Q: The target is a cupin type-2 domain-containing protein: MQIDPRTPTTKNPPEQFTGDVWLDPIASPRDEGQRMIVAKVRFAPGARTAWHSHALGQTLHITQGVAWVQPRGQEKVEATAGQTLYCPPGEEHWHGATPDSFMEHIAMLDAADDPATTTTWLEHVNDEDYRAVLRPPG

The starting nanobody, numbered sequentially along its chain, is: QLQLVESGGGLVQAGGSLRLSCTASGSDEPNGWFRQGPGKEREFVAVIFGIYGVLYYVDSVKGRFTISRDNAKNTLYLQMNSLKSEDTAVYYCAADHNGAFGSFDYWGKGTRVTVSS

Computed backbone of the complex, before any changes:
Amino acid sequence: MQIDPRTPTTKNPPEQFTGDVWLDPIASPRDEGQRMIVAKVRFAPGARTAWHSHALGQTLHITQGVAWVQPRGQEKVEATAGQTLYCPPGEEHWHGATPDSFMEHIAMLDAADDPATTTTWLEHVNDEDYRAVLRPPG
Amino acid sequence: QLQLVESGGGLVQAGGSLRLSCTASGSDEPNGWFRQGPGKEREFVAVIFGIYGVLYYVDSVKGRFTISRDNAKNTLYLQMNSLKSEDTAVYYCAADHNGAFGSFDYWGKGTRVTVSS
């Protein structure tokens, strides 16, 4: 057993994100057979991912603020701190902060057998789609 | 913006060796080698994955191929030993633009390796 040294926070690249987004790794494969990837990701107001998918899916646990999330072909929805989101294998989606506040989540996913499919990045989310109306509260 | 340039491909007899190189011209580092054989889909060959740099190899090359990286030169290598005709393919270098999530968004044009019997 070991306590890992703290890793530096990195800023995510504009090729995959709009606005300012920061990442702190929590877990990554380090021994043979391990697949688990876990990171804390923090979004500035208005910031969001590009559309993307994961071959083995992705779980997001919101720790601070309000997330906007949209699966491809579906309406945008809102998630708040304490909620957990599951994006099934191959589902294209995006997520990010609202225009008004920071958002932070834990991202959890598995490295795929074909590493190139672990994450597949697609086009950026333009302002029109980002500001589209939310699905009405229930 | 990120450009990846592969070199070192060529014609080699079965049992021989080649060393492929891939140099990146950006801030991201190359992380993986992939290949596409005739009439086949692209498959990964060897990847340096995640923040701990765990090495992944496709089973067919384990013990014969070695991936390595020279961070000072931003250059990724693939040492290919004991080559077999099945290793004939175009080999592609790829870079993980977001190092924590294992995505390979940038690809070189490839270098051809032909293994003759």

A: All structures and binding effects here are computed predictions, not measurements.

Q: The first candidate changes nanobody phenylalanine 49 to tyrosine and serine 103 to tyrosine. Phe49 rests on target Pro29, Ile37 and Ala111; Ser103 touches target Thr119 and hydrogen-bonds to Trp121. Does this undermine what the parent sequence does well?

A: Yes, predicted binding weakens. Tyr49 keeps the same partners, but Tyr103 trades the hydrogen bond for packing, and binder Phe101 loses its backbone bond to target Thr119. Bulk at 103 may displace the loop, though neither change is isolated.

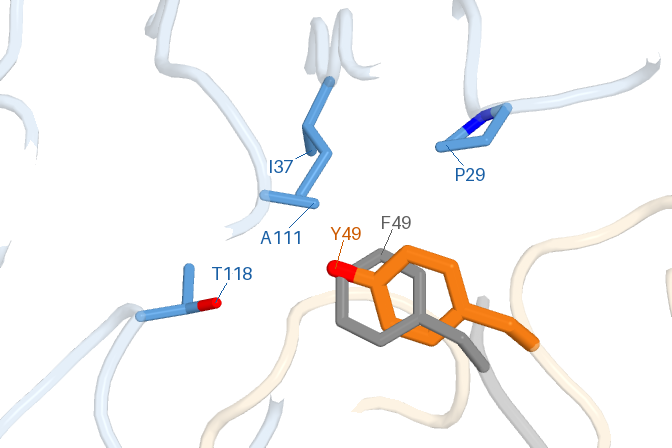
Phenylalanine 49 to tyrosine, old side chain gray and new orange, with target Pro29, Ile37 and Ala111 in blue. These views use one predicted model apiece and draw its polar contacts as dashes; the text counts only contacts that most of the models share.

Q: Binder Phe101 nestles among target Leu23, Ile37, Ala39, Ala107 and Leu109, its backbone bonded to Thr119. How does phenylalanine 101 to threonine look for binding?

A: Poor; predicted binding deteriorates sharply, and the nanobody cannot be placed reliably. Small, polar threonine probably cannot cover this hydrophobic patch on the target's strands.

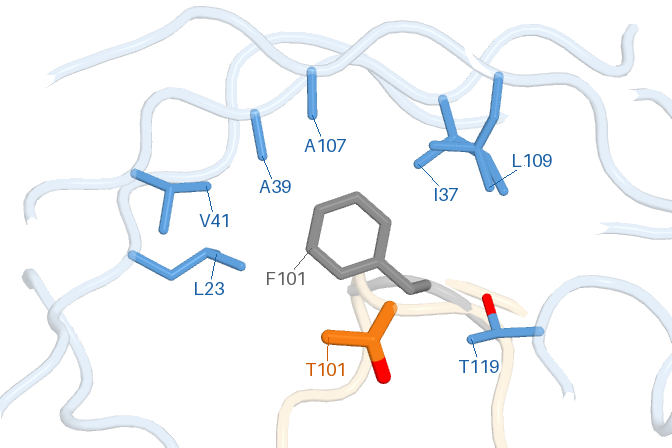
Phenylalanine 101 to threonine, with target Leu23, Ile37, Ala39 and Leu109.

Q: Binder Gly102 only grazes target Pro115, Thr118 and Thr119. True or false: glycine 102 to serine would boost predicted affinity.

A: False; predicted affinity stays level, so the parent sequence stands. Serine skims the same residues, apparently fitting without adding anything useful.

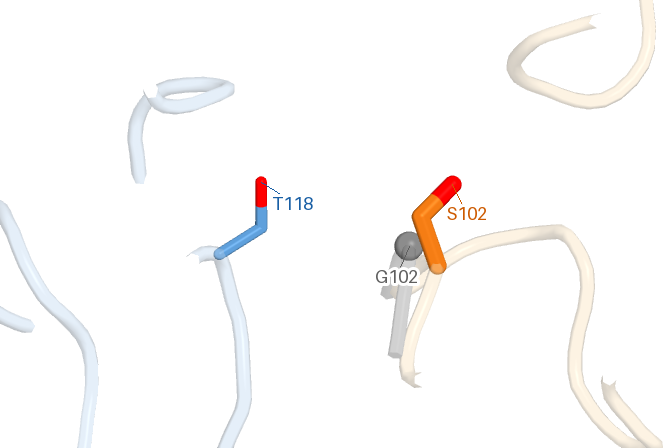
Glycine 102 to serine, beside target Thr118.

Q: Glycine 102 to alanine, at that lightly touching position, plus serine 103 to glycine, removing the side chain that meets target Thr119 and Trp121: good idea or bad?

A: Neither, really. Modelled binding holds steady, and the pair is not kept. Ala102 leans on target Thr118, while Gly103 loses the Trp121 bond, so a small gain may offset a small loss.

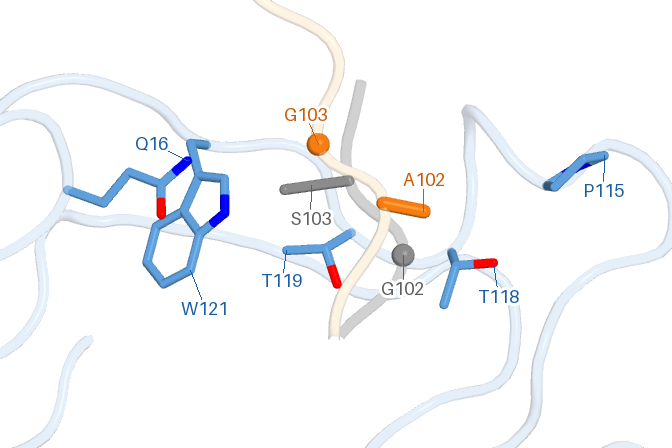
Glycine 102 to alanine and serine 103 to glycine, with target Thr118, Thr119 and Trp121.

Q: Binder Asp105 hydrogen-bonds to Gln16 in a target loop. Is weaker binding predicted for aspartate 105 to threonine?

A: No; better binding is predicted, and this becomes the parent sequence. Thr105 hardly reaches Gln16, so its own contacts don't explain the gain. Elsewhere, binder Ile51 gains a backbone bond to target Ser28, and binder Val54 and Tyr56 reach target Asp31 and Glu32 respectively, suggesting a subtly different seating.

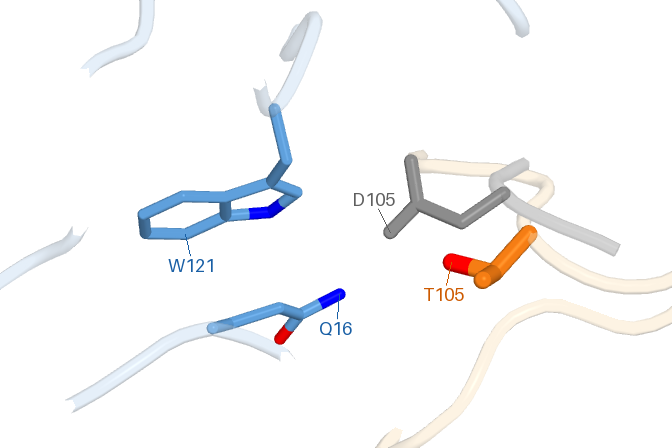
Aspartate 105 to threonine, with target Gln16 and Trp121.

Q: Binder Tyr52 lies against target Ser28 and hydrogen-bonds to Arg30, while Ser103 touches target Thr119. Does tyrosine 52 to leucine with serine 103 to tryptophan undermine the new parent sequence?

A: Yes, severely, in the prediction. Trp103 reaches target Pro13, Phe17, Leu23, Thr119 and Trp121, but Leu52 keeps only packing against Arg30, and binder Phe101 loses target Ile37. The added contacts apparently cannot compensate for disturbing established ones.

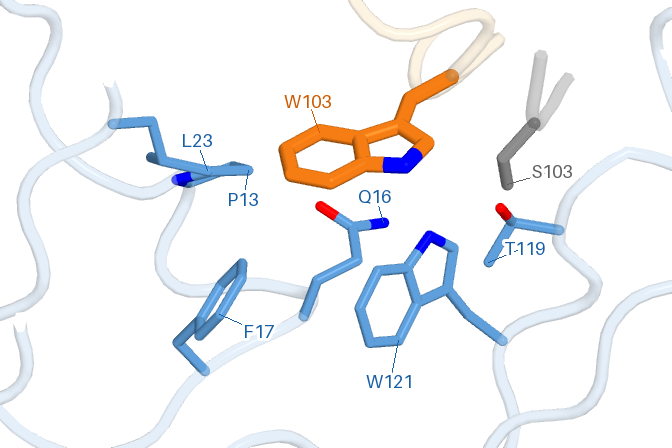
Serine 103 to tryptophan, with target Pro13, Phe17, Leu23 and Trp121.

Q: Binder Gly50 skims target Ser28; Tyr56 touches target Glu32 and Pro115 and bonds to the Gln34 backbone. How does glycine 50 to serine with tyrosine 56 to serine look?

A: Poor; computed binding declines. Neither serine holds a lasting contact, and binder Phe49 loses target Ile37 and Pro115. Serine is probably too short to span the gap at 56, though the change at 50 may contribute.

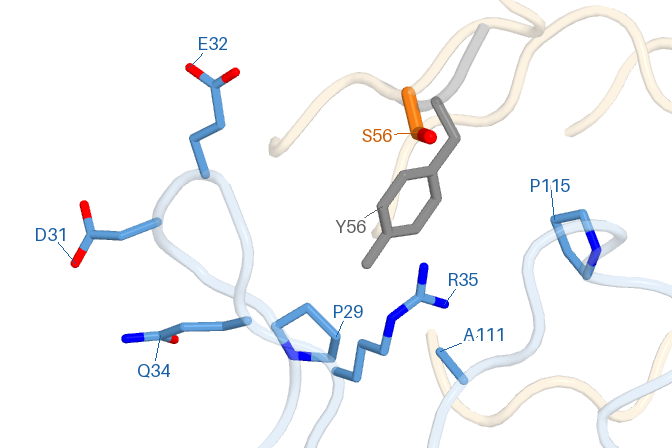
Tyrosine 56 to serine, with target Glu32, Gln34 and Pro115.

Q: Binder Val54 lies along the target loop from Pro29 to Glu32, and Gly102 brushes the target's short helix around Ala116. True or false: valine 54 to aspartate with glycine 102 to isoleucine would boost computed affinity.

A: False; predicted affinity falls steeply, and no trustworthy arrangement of the complex emerges. Aspartate may be repelled by target Asp31 and Glu32, or branched isoleucine may crowd the helix, or both.

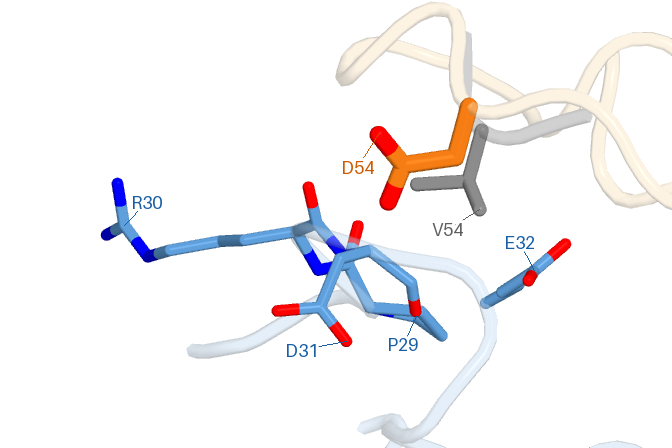
Valine 54 to aspartate, overlaid on the parent's pose, with target Pro29, Arg30, Asp31 and Glu32.

Q: Glycine 102 to asparagine alone, beside that same helix: good idea or bad?

A: Bad idea; modelled binding drops. Asn102 only grazes target Pro115, and binder Ser103 loses target Thr119. Since serine is tolerated here, the larger polar group may be hard to accommodate without a hydrogen-bond partner.

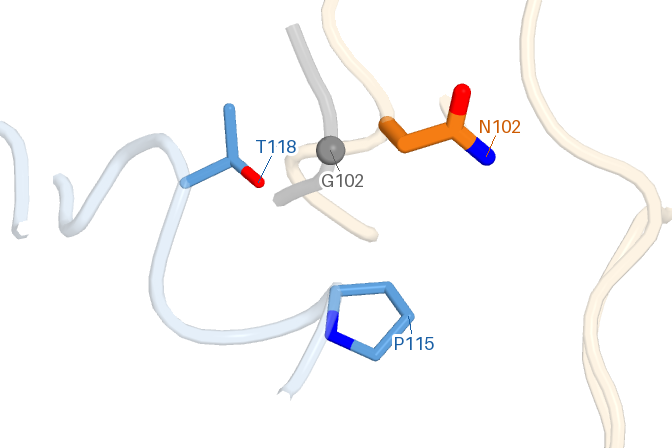
Glycine 102 to asparagine, with target Pro115 and Thr118.

Q: Binder Tyr52 holds target Ser28 and Arg30, and Phe101 covers target Leu23, Ile37 and Leu109. Would one anticipate weaker predicted binding from tyrosine 52 to serine with phenylalanine 101 to histidine?

A: Yes, much weaker binding is predicted. Ser52 finds hydrogen bonds to target Ser28 and Pro29, but His101 makes no stable contact. Histidine is probably too polar for the hydrophobic patch despite its ring, though both changes may matter.

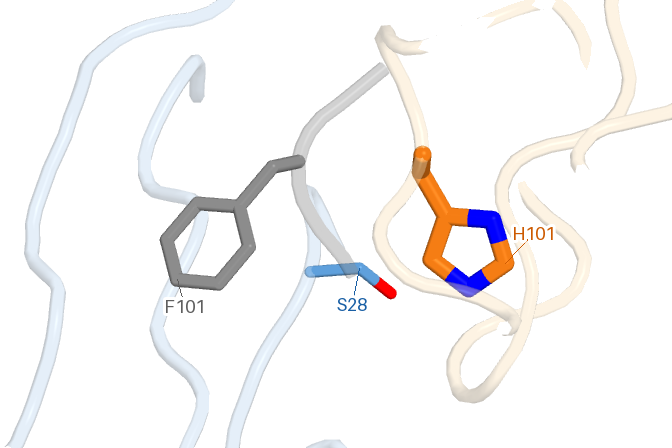
Phenylalanine 101 to histidine near target Ser28, with the parent overlaid on the candidate's pose.

Q: Binder Leu55 just brushes target Glu32, and Asn98 hydrogen-bonds to target Asn12. Does leucine 55 to aspartate with asparagine 98 to serine undermine the parent sequence?

A: Yes, predicted binding suffers. Ser98 loses that bond and only skims target Thr10, Asp55 finds no steady partner, and binder Tyr56 loses its bond to target Gln34. The missing bonds, or a negative charge near Glu32, could be responsible.

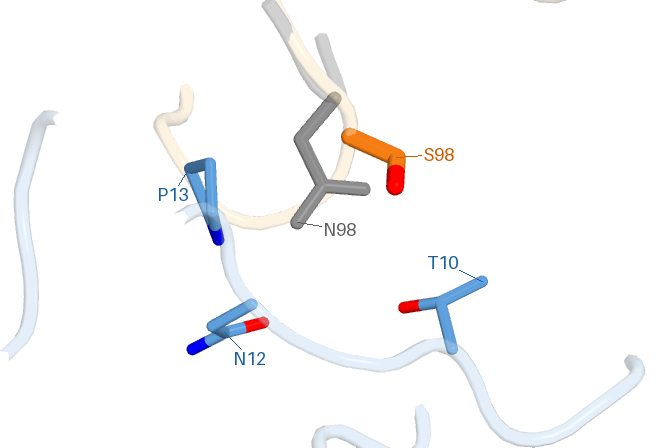
Asparagine 98 to serine, with target Thr10, Asn12 and Pro13.

Q: How does asparagine 98 to phenylalanine with phenylalanine 101 to tryptophan look? That alters the partners of both target Asn12 and the hydrophobic patch.

A: Unremarkable, with predicted binding about unchanged, so the parent sequence stays. Phe98 merely grazes target Thr10, while Trp101 covers target Leu23, Pro25 and Ile37 and retains the backbone bond to Thr119. Another large hydrophobic ring seems acceptable at 101.

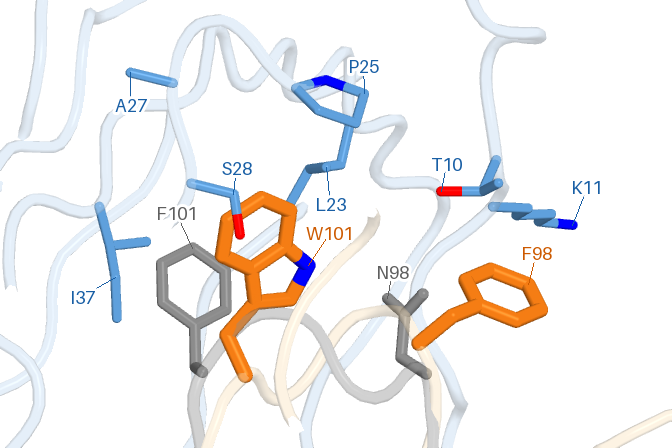
Asparagine 98 to phenylalanine and phenylalanine 101 to tryptophan, with target Thr10, Leu23, Pro25 and Ile37.

Q: Binder Glu29 has no lasting target contact, and Ala100 scarcely reaches target Leu23 and Ile37. True or false: glutamate 29 to leucine with alanine 100 to phenylalanine would boost modelled affinity.

A: True, predicted affinity goes up, and both changes join the parent sequence. Phe100 spreads over target Leu23, Pro25, Ile37, Val38 and Ala39, while Leu29 still has no partner. Burying more of the hydrophobic strands is the likely reason, although no candidate separates the changes.

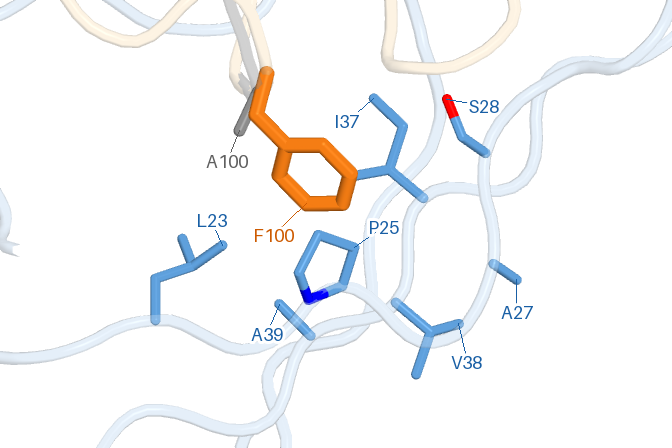
Alanine 100 to phenylalanine, with target Leu23, Pro25, Ile37, Val38 and Ala39.

Q: Binder Tyr52 still grips target Ser28 and Arg30, and Leu55 skims target Glu32. Tyrosine 52 to serine with leucine 55 to aspartate: good idea or bad?

A: Bad idea; computed binding drops a long way. Ser52 bonds to target Ser28 and the Pro29 backbone but loses Arg30, Asp55 holds nothing, and binder Ile51 lets go of Ser28. New hydrogen bonds may not replace a ring's packing, and the added charge may also cost.

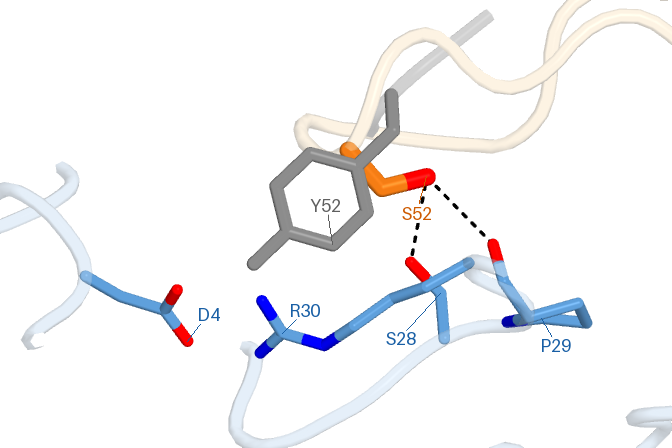
Tyrosine 52 to serine, with target Ser28, Pro29 and Arg30.

Q: Is weaker binding predicted for tyrosine 52 to leucine with tyrosine 56 to phenylalanine? These tyrosines hydrogen-bond to target Arg30 and the Gln34 backbone, respectively.

A: Yes, predicted binding is far weaker. Leu52 touches only Arg30, and Phe56 rests on target Pro29, Arg35 and Pro115. Losing both hydrogen bonds along with the ring at 52 plausibly loosens the hold on this target loop.

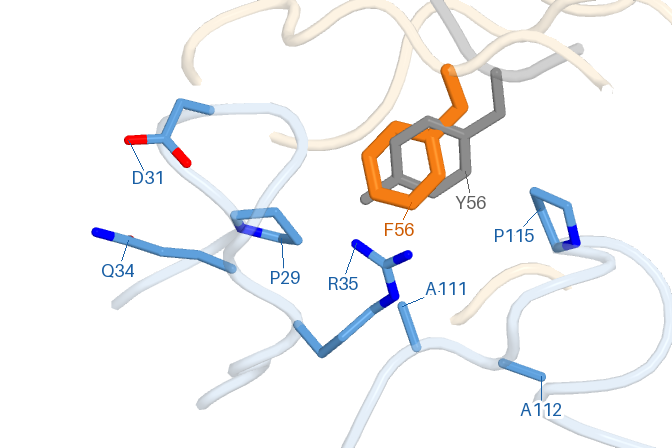
Tyrosine 56 to phenylalanine, with target Pro29, Gln34, Arg35 and Pro115.

Q: Binder Tyr56 meets target Glu32, Gln34 and Pro115, and Gly102 now shares a backbone hydrogen bond with target Thr119. Does tyrosine 56 to arginine with glycine 102 to proline undermine the parent sequence?

A: No, it builds on it: predicted binding improves, and both changes carry forward. Arg56 bonds to the backbones of target Ala112 and Asp113, despite the like charge of target Arg35 nearby. Pro102 keeps the Thr119 bond and presses against target Thr118. Arginine's reach, proline's stiffening of the loop, or both may help.

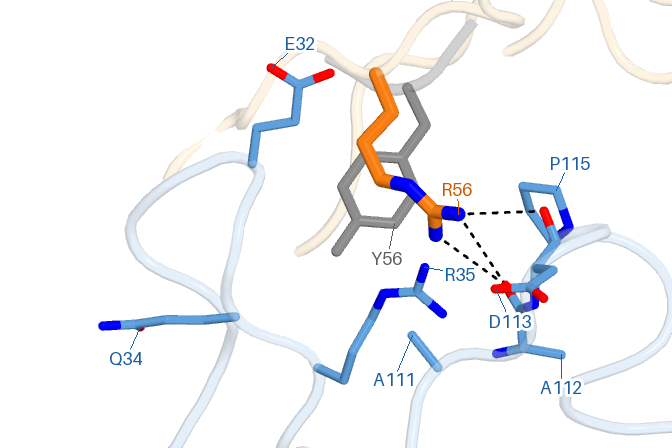
Tyrosine 56 to arginine, with target Arg35, Ala112 and Asp113.

Q: Binder Tyr52 retains target Ser28 and Arg30, while Thr105 lightly touches target Gln16 and Trp121. How does tyrosine 52 to phenylalanine with threonine 105 to aspartate look?

A: Unremarkable; modelled binding is about the same, and the pair is not adopted. Phe52 keeps the packing without the Arg30 hydrogen bond, and Asp105 regains its bond to Gln16. The ring may matter more than the hydroxyl at 52, though the changes could mask each other.

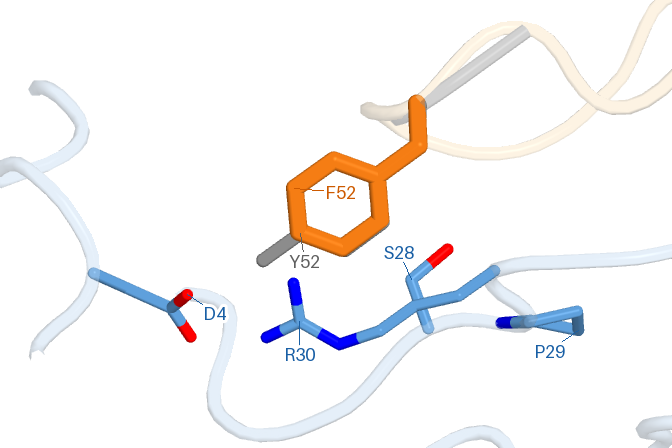
Tyrosine 52 to phenylalanine, with target Ser28, Pro29 and Arg30.

Q: Which candidate ranks best overall?

A: The one carrying Leu29, Arg56, Phe100, Pro102 and Thr105, which is predicted to bind far better than the start: QLQLVESGGGLVQAGGSLRLSCTASGSDLPNGWFRQGPGKEREFVAVIFGIYGVLRYVDSVKGRFTISRDNAKNTLYLQMNSLKSEDTAVYYCAADHNGFFPSFTYWGKGTRVTVSS

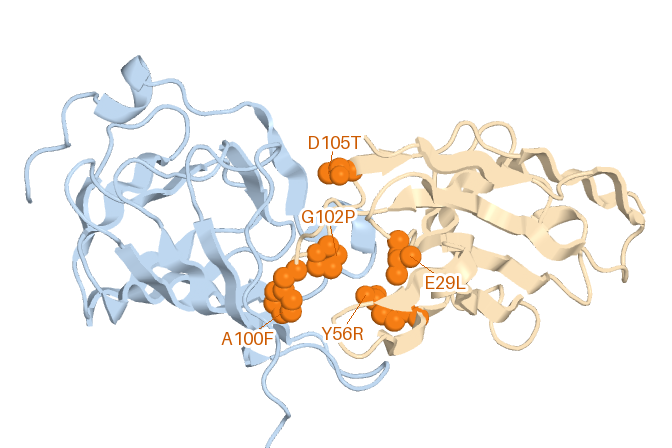
The whole final complex, target pale blue and nanobody pale orange, with side chains that differ from the start as orange spheres.

Q: What does this target want from a binder?

A: The predictions favor large hydrophobic rings at binder positions 100 and 101, covering the target strands around Leu23, Ile37 and Ala39. They also favor a ring at 52 against target Ser28 and Arg30, supported by binder Phe49, Ile51 and Val54. Binder Phe34, Phe44, Val47 and Phe104 supply a nonpolar surface for target Pro115 and Ala116.

At binder position 56, a long side chain that donates hydrogen bonds to the target backbone appears best. Compact residues suit 102 and 103, with proline and serine in the best candidate, and threonine beats aspartate at 105 when compared alone.

The predictions disfavor small or polar residues at 101 and asparagine at 102. On the less certain evidence of paired changes, they also discourage leucine or serine at 52, serine at 56, isoleucine at 102, bulky rings at 103, and aspartate at 54 or 55, near the target's acidic Asp31 and Glu32.